# Nanobody recognition of an archaeal nucleoside 2-deoxyribosyltransferase

The target was a nucleoside 2-deoxyribosyltransferase from Archaea.

Target sequence: MKIYLAGKLGTESEKERLLKIDLLCKSIGLDTFLPHRDVGICRGIDDVERVFHGDIIEGFNECDLVIASLDGLNVGSGTAWELGYAYAKGIPSIGLKIDEPVEEAIEYLSAIVIGSMPIVRSLEELKNKIIEILNLKV

Starting nanobody, numbered sequentially along its chain: QVQLQESGGGLVEAGGSLRLSCLGSGLVSGLLIMGWFRQAPGKEREFVASIYTGSGSTNYADSVKGRFTISRDNAKNTVYLQMSSLKPEDTAVYYCAGRDIFGRDVWGQGTQVTVSS

Backbone model:
């Protein structure tokens, strides 16, 4: 089971949201790909090729699931691109939006993000959703 | 939208081998995990094997471990069950199943496997 963690990384708060998701996944025995940990942040034009290749070519290789942090006032261009790429490759996604209901965020999440994935409202709901969808044995 | 179609079932002698195929069609991008279940006459349907469609990680029921192998061909949207060292107790209808990100299950119609002694 390989999970790609998508989300904005511009602030410490944004990084902390992703790290909480990472910790949750690890607590239930799941491997994660976390872009700023596993590839590093793009600091300028010289990093662009390395970051794209690391995140997209290597990060999505044999990936089972994307979990996207959707808190804040926009999705972020990188996250939106990754979600579209995952959809085209047949990689399902789960969104996490804690700060407000999806109904209040339609304009900046867009119908395309909302319509392409389940979106949960808490880390507890995220954990339960992951466990539910991964247990085919029942 | 997503449809699963099994093939490859039949009659085989004990100790023999058989390969089942499960072809997915429609919006296959929604399936996270696929697998095989089986139901013998008078028994409840039981889990056989599963595979994650991305990573290829597998799980097996104890009763088939070491004898059956699940695999996938993403280019063909097909999941396989290679059955070896077949026993009469493996006789059942084998069902392909998948689960999407919303937790919805999809099932094939089943294929009969009969193992003669």
């Amino acid at each position: 089971m390989k999970i790609y963690l998508a989300g904005k990384l511009g602030t410490e708060s944004e990084k902390e949201r992703l790290l909480k998701i990472d910790l949750l996944c690890k607590s239930i025995g799941l491997d994660t790909f976390l872009p700023h940990r596993d590839v590093g942040i793009c600091r300028g034009i010289d990093d662009v090729e390395r970051v794209f290749h690391g995140d997209i070519i290597e990060g999505f290789n044999e990936c089972d699931l994307v979990i996207a942090s959707l808190d804040g006032l926009n999705v972020g261009s990188g996250t939106a691109w990754e979600l579209g790429y995952a959809y085209a490759k047949g990689i399902p996604s789960i969104g996490l939006k804690i700060d407000e209901p999806v109904e209040e965020a339609i304009e900046y999440l867009s119908a395309i993000v909302i319509g392409s994935m389940p979106i949960v409202r808490s880390l507890e709901e995220l954990k339960n959703k992951i466990i539910e969808i991964l247990n085919l044995k029942v | 939208q997503v449809q699963l179609q099994e093939s490859g079932g039949g009659l085989v002698e004990a100790g023999g081998s058989l390969r089942l195929s499960c072809l997915g069609s429609g919006l296959v991008s929604g399936l996270l995990i696929m697998g095989w279940f089986r139901q013998a006459p008078g028994k409840e349907r039981e889990f056989v094997a599963s595979i994650y469609t991305g990573s290829g990680s597998t799980n097996y029921a104890d009763s088939v471990k070491g004898r059956f192998t699940i695999s996938r061909d993403n280019a063909k949207n097909t999941v396989y069950l290679q059955m070896s060292s077949l026993k009469p107790e493996d006789t059942a209808v084998y069902y392909c199943a998948g689960r999407d990100i919303f937790g919805r299950d999809v099932w094939g119609q089943g294929t009969q496997v009969t193992v003669s002694s």

All structures and outcomes described here are computed predictions, plausible but never checked by experiment.

## The CDR2 and CDR1 side chains

The first variant, Y52M, replaced a CDR2 tyrosine that lay against the target's M1, D64 and L134. The change was predicted to be harmless, and the starting design remained the running best. Methionine kept the same partners, while the binder's I101 also reached target L65. An aromatic ring seemed unnecessary at position 52.

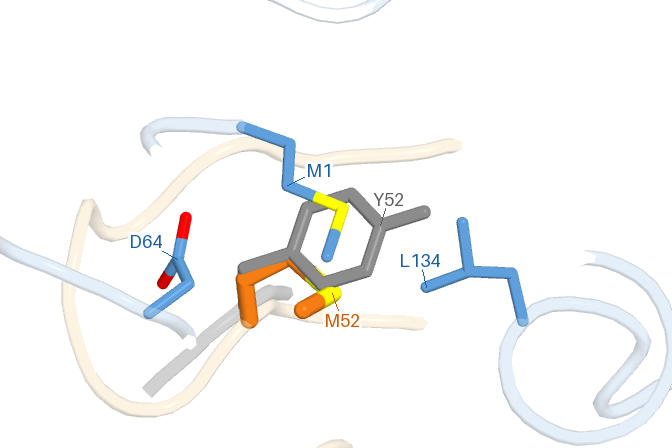
Y52M beside target M1, D64 and L134, with the old side chain gray, the new one orange and target residues blue. The close-ups each come from a single predicted structure, whose polar contacts are dashed; a bond that most other predictions lack is treated as absent in the text.

I33T altered a CDR1 isoleucine that rested on target L136. It was predicted to be harmful, and the binder could no longer be placed reliably. Threonine is smaller and more polar, so it probably made a poorer partner for the leucine.

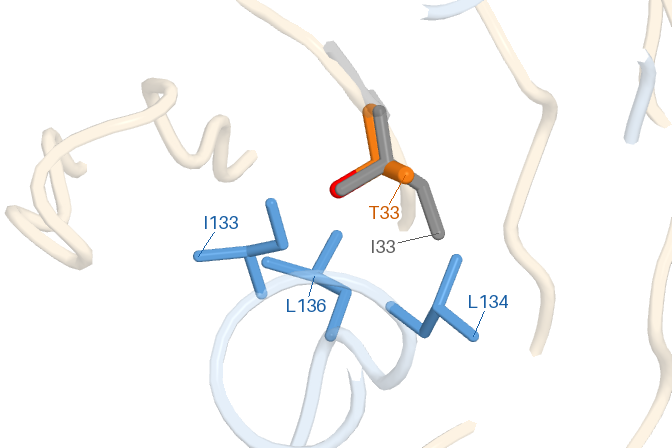
I33T with target I133, L134 and L136.

## CDR3 around target P118

F102Y added a hydroxyl to the CDR3 ring that covered target M117 and P118. Predicted to be helpful, this variant became the running best. Tyrosine touched the same residues as phenylalanine, so the contacts did not explain the gain.

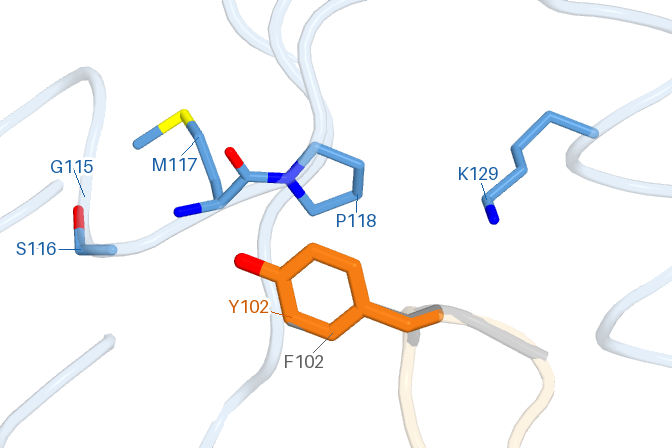
F102Y beside target G115, S116, M117, P118 and K129.

Y52L+I101A changed two loops at once. The binder's Y52 had met target M1, D64 and L134, while its I101 lay against P92, I94 and P118 and made a backbone hydrogen bond to K129. The pair was predicted to be very helpful and was carried forward. L52 kept M1 and D64, and A101 kept only P118. Binder R99 gained a hydrogen bond to the backbone of target I133, while binder S57 lost one to that of M1. Smaller side chains may have let the loops settle better, though neither change could be credited alone.

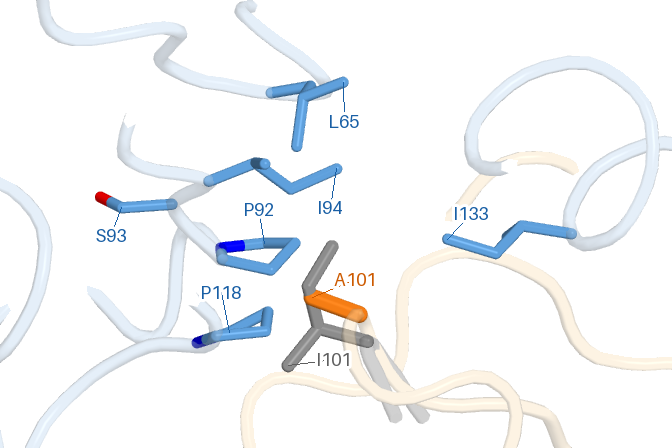
I101A among target L65, P92, S93, I94, P118 and I133.

## The loops facing target G90 and M117

G30R gave a long side chain to a CDR1 glycine that only grazed target G90 and P92. It was predicted to be harmless and was not retained. Arginine reached target Y87 and G90 and hydrogen-bonded to the Y87 backbone. The cost of ordering such a flexible side chain may have offset these contacts.

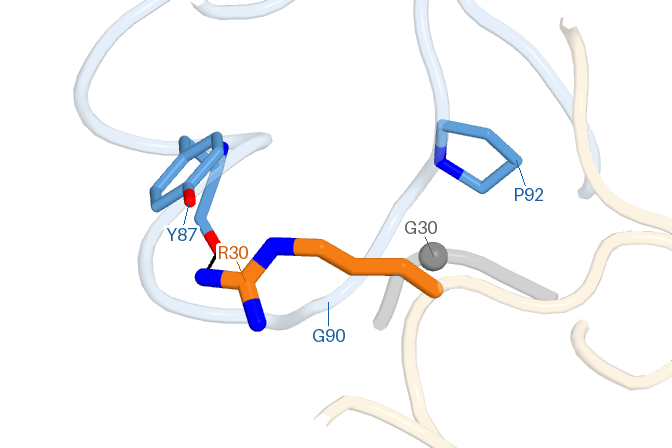
G30R near target Y87, G90 and P92.

Y102T removed the CDR3 ring. In the running best, this tyrosine covered target M117 and P118, hydrogen-bonded to the M117 backbone, and bonded through its own backbone to target K129. The change was predicted to be very harmful. No dependable binding arrangement emerged, probably because threonine, despite its hydroxyl, lacks the reach and broad face of tyrosine.

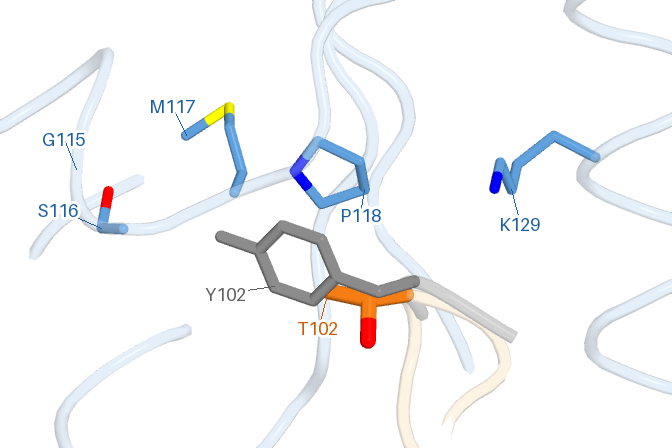
Y102T with target G115, S116, M117, P118 and K129.

In CDR2, G54W replaced a glycine whose backbone hydrogen-bonded to target D64. This change was predicted to be harmful. Tryptophan kept that bond, touched target C63, D64, K89, G90 and I91, and bonded to the G90 backbone. However, the binder's S55 lost its backbone pairing with target E62. Accommodating the ring may have distorted the turn, at a cost greater than the added contacts repaid.

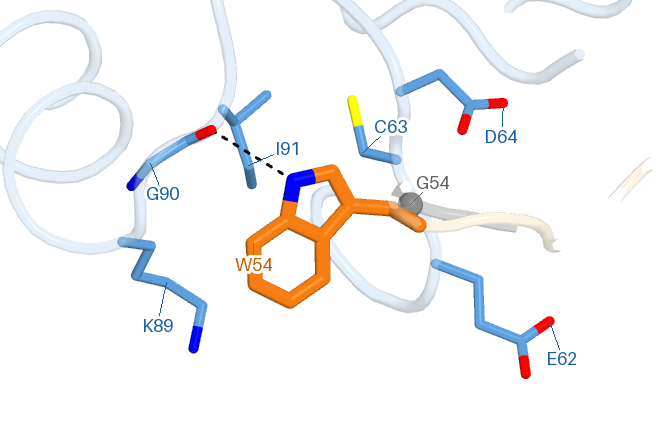
G54W amid target E62, C63, D64, K89, G90 and I91.

## The surface around target P92 and I133

L32I+D100E combined two conservative changes. The binder's L32 had nestled among target M1, L65, P92 and I133, whereas its D100 only brushed I133. Together they were predicted to be very harmful. I32 kept just P92 and I133, and E100 found no lasting partner. In CDR3, R99 lost its packing with target I133 and A101 with P118, while Y102 gained contact with S116 but lost its bond to M117. This suggested a disturbed CDR3, without showing which change was responsible.

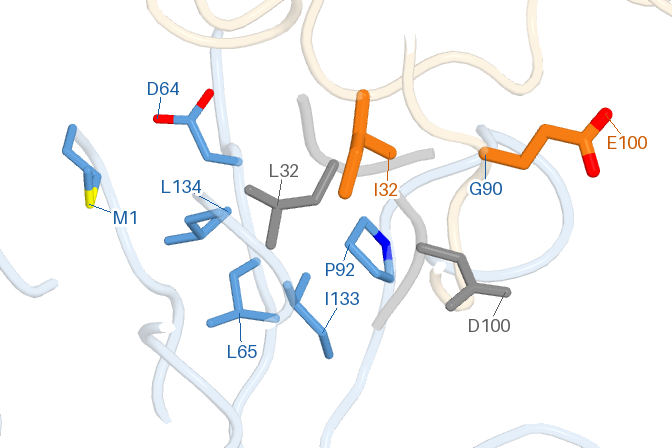
L32I+D100E, with target residues including M1, L65, P92 and I133.

G30F+Y102L replaced both the glycine near target G90 and P92 and the tyrosine over target M117 and P118. The combination was predicted to be very harmful and gave no trustworthy complex. Losing the tyrosine was a plausible cause, given the result with threonine, but the new phenylalanine could also have contributed.

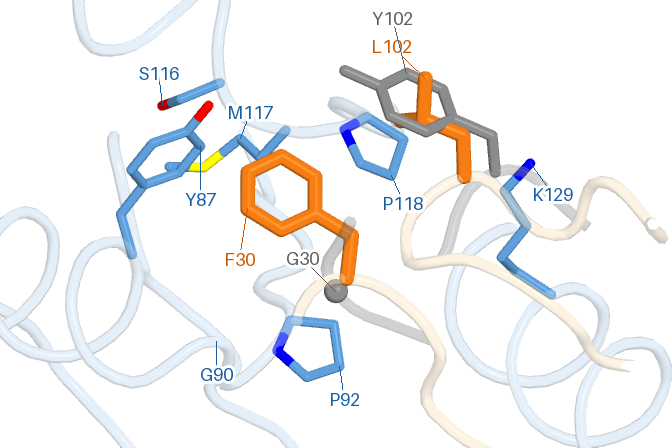
G30F+Y102L laid onto the earlier design's pose, with target residues including G90, P92, M117 and P118.

V28L lengthened a CDR1 residue that had no persistent contact with the target. It was predicted to be harmless, and the running best stood. Leucine likewise found no partner, which probably explained the indifference.

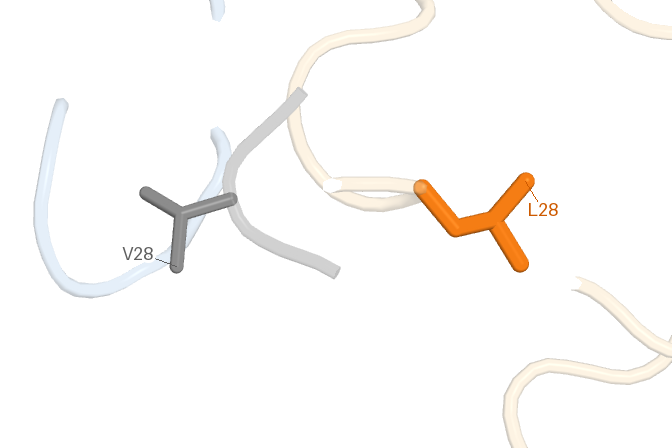
V28L with the old binder laid onto the new pose and no target residue near enough to draw.

G103L added a side chain where CDR3 only skimmed target I133. The change was predicted to be helpful and joined the running best. Leucine lay against target E132 and I133, although the binder's R99 lost its bond to the I133 backbone and its Y102 lost the bond to K129. Covering this helix surface with a nonpolar group apparently outweighed those losses.

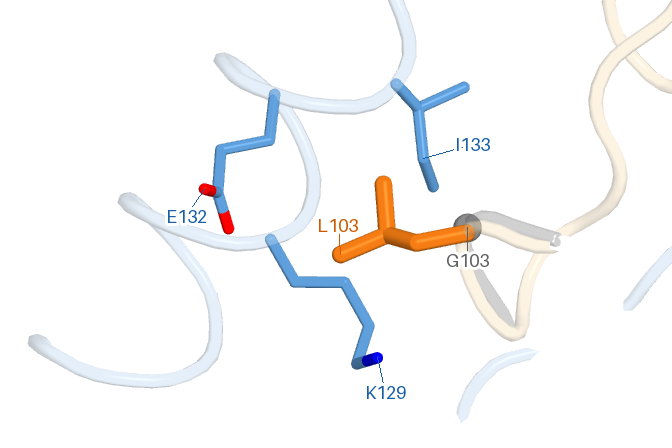
G103L beside target K129, E132 and I133.

R99Q+A101V altered two CDR3 residues. R99 had hydrogen-bonded to the backbones of target E132 and N135 and lain along I133 and L136, while A101 touched target P118. This pair was predicted to be very harmful, leaving the binder's placement uncertain. Shorter, neutral glutamine probably could not reproduce the arginine's bonds, though the branched valine may also have fitted poorly.

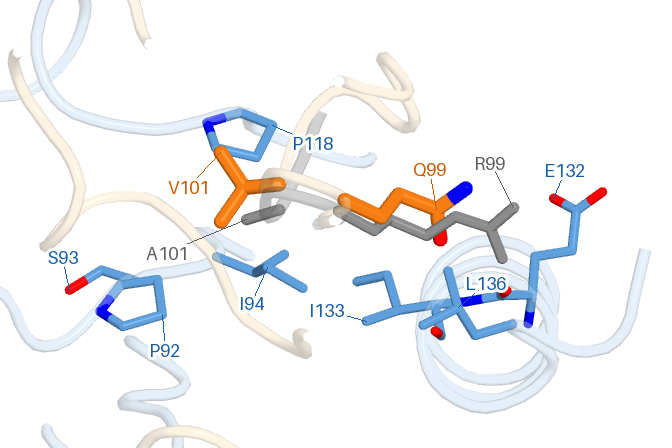
R99Q+A101V laid onto the earlier design's pose, with target residues including P118, E132, I133 and L136.

L32I+L103I exchanged two binder leucines for their isomer. The first had touched target M1, L65, P92 and I133, and the second E132 and I133. Predicted to be harmless, the pair was not adopted. I32 again lost M1 and L65, while I103 kept its partners and added target K129. This tolerance cast suspicion on D100E in the earlier pairing, although I103 might have masked a cost of I32 here.

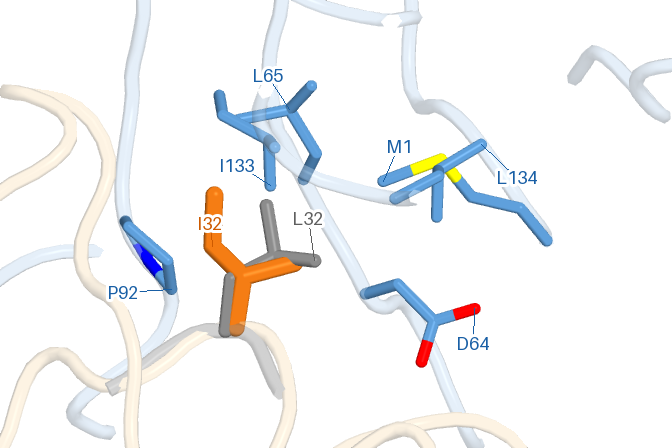
L32I among target M1, D64, L65, P92, I133 and L134.

## Around the target's two termini

L52W put a large ring in place of the CDR2 leucine that touched target M1 and D64. It was predicted to be very harmful. Tryptophan additionally reached target I133 and L134, and binder L103 gained target K129, but binder L32 lost M1. Since tyrosine, methionine and leucine had all been accommodated, the larger indole probably crowded the space shared with L32.

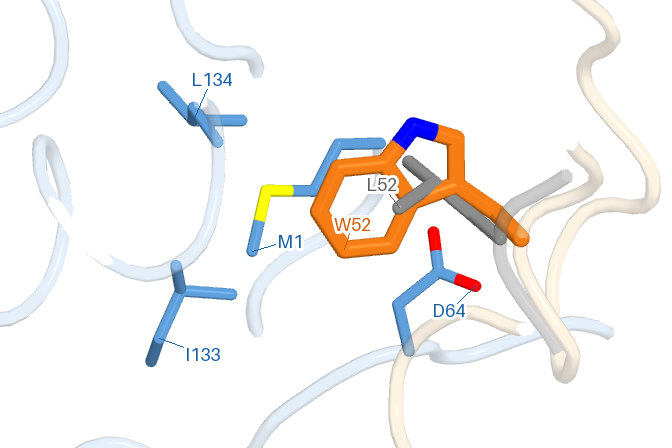
L52W with target M1, D64, I133 and L134.

R99A cut back the arginine that bridged the backbones of target E132 and N135 and lay along I133 and L136. On its own, this change was predicted to be very harmful. No reliable complex was obtained. Alanine can supply neither the side-chain hydrogen bonds nor the long packing surface, which supported the idea that R99 was an anchor.

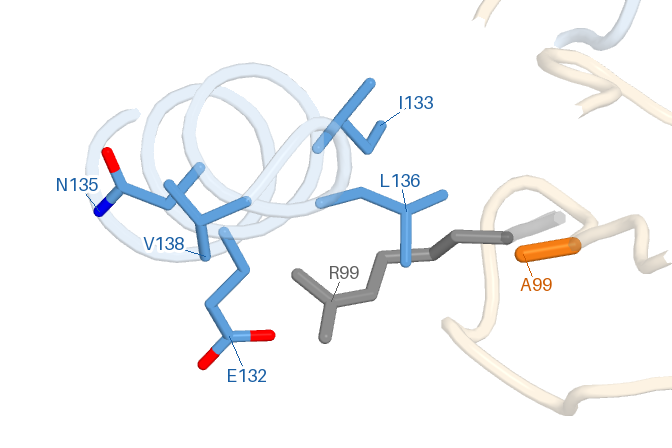
R99A beside target E132, I133, N135, L136 and V138.

G35D introduced a charge at a CDR1 glycine that lightly touched target L136. The change was predicted to be very harmful. Aspartate hydrogen-bonded to target N135, but the binder shifted. Its L32 left target M1, L65 and I133 and picked up G90, while its I33 and F47 gained I133 and N135, respectively. A carboxylate probably could not be housed beside the nonpolar L136 in the original orientation.

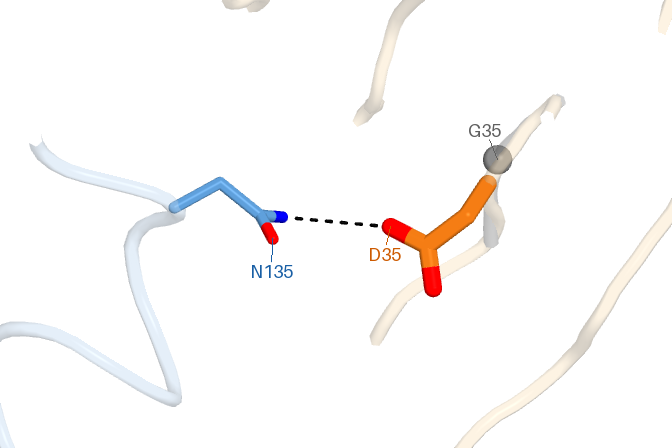
G35D and target N135, with the old binder laid onto the new pose.

## The interface as a whole

The best design overall carried Y52L+I101A+F102Y+G103L, a combination predicted to be very helpful relative to the start, and its interface was modelled with confidence.

Final sequence: QVQLQESGGGLVEAGGSLRLSCLGSGLVSGLLIMGWFRQAPGKEREFVASILTGSGSTNYADSVKGRFTISRDNAKNTVYLQMSSLKPEDTAVYYCAGRDAYLRDVWGQGTQVTVSS

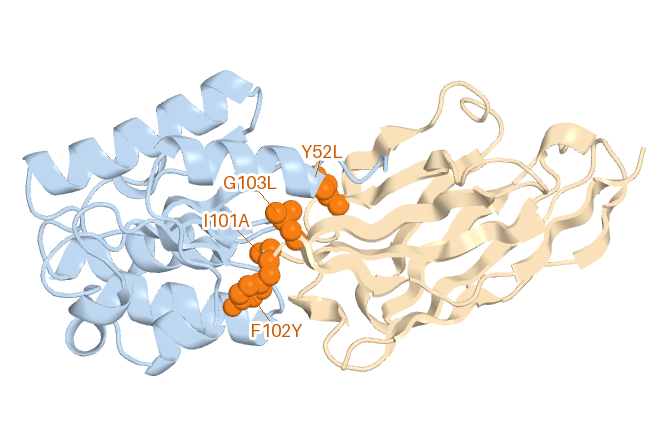
The final complex, with the target pale blue, the binder pale orange and side chains that differ from the start as orange spheres.

In CDR3, the predictions favored arginine at 99 to bond with the backbones of target E132 and N135, tyrosine at 102 over target M117 and P118, and a leucine-like side chain at 103 against the helix bearing E132 and I133. Alanine at 101 and leucine at 52 were favored as a pair. Nonpolar binder residues carried much of the remaining interface, with L32 among target M1, L65, P92 and I133, I33 on L136, and the untested F37 and F47 along the target's tail. The binder's G54 and S55 supplied hydrogen bonds to the loop holding target E62 and D64.

The predictions argued against tryptophan at binder positions 52 and 54, threonine at 33, aspartate at 35, and shortening either 99 or 102. Positions 28 and 30 offered no gain with the residues tried. Added bulk was best avoided wherever it loosened the packing of L32 or the backbone pairing of S55, even when it brought new contacts.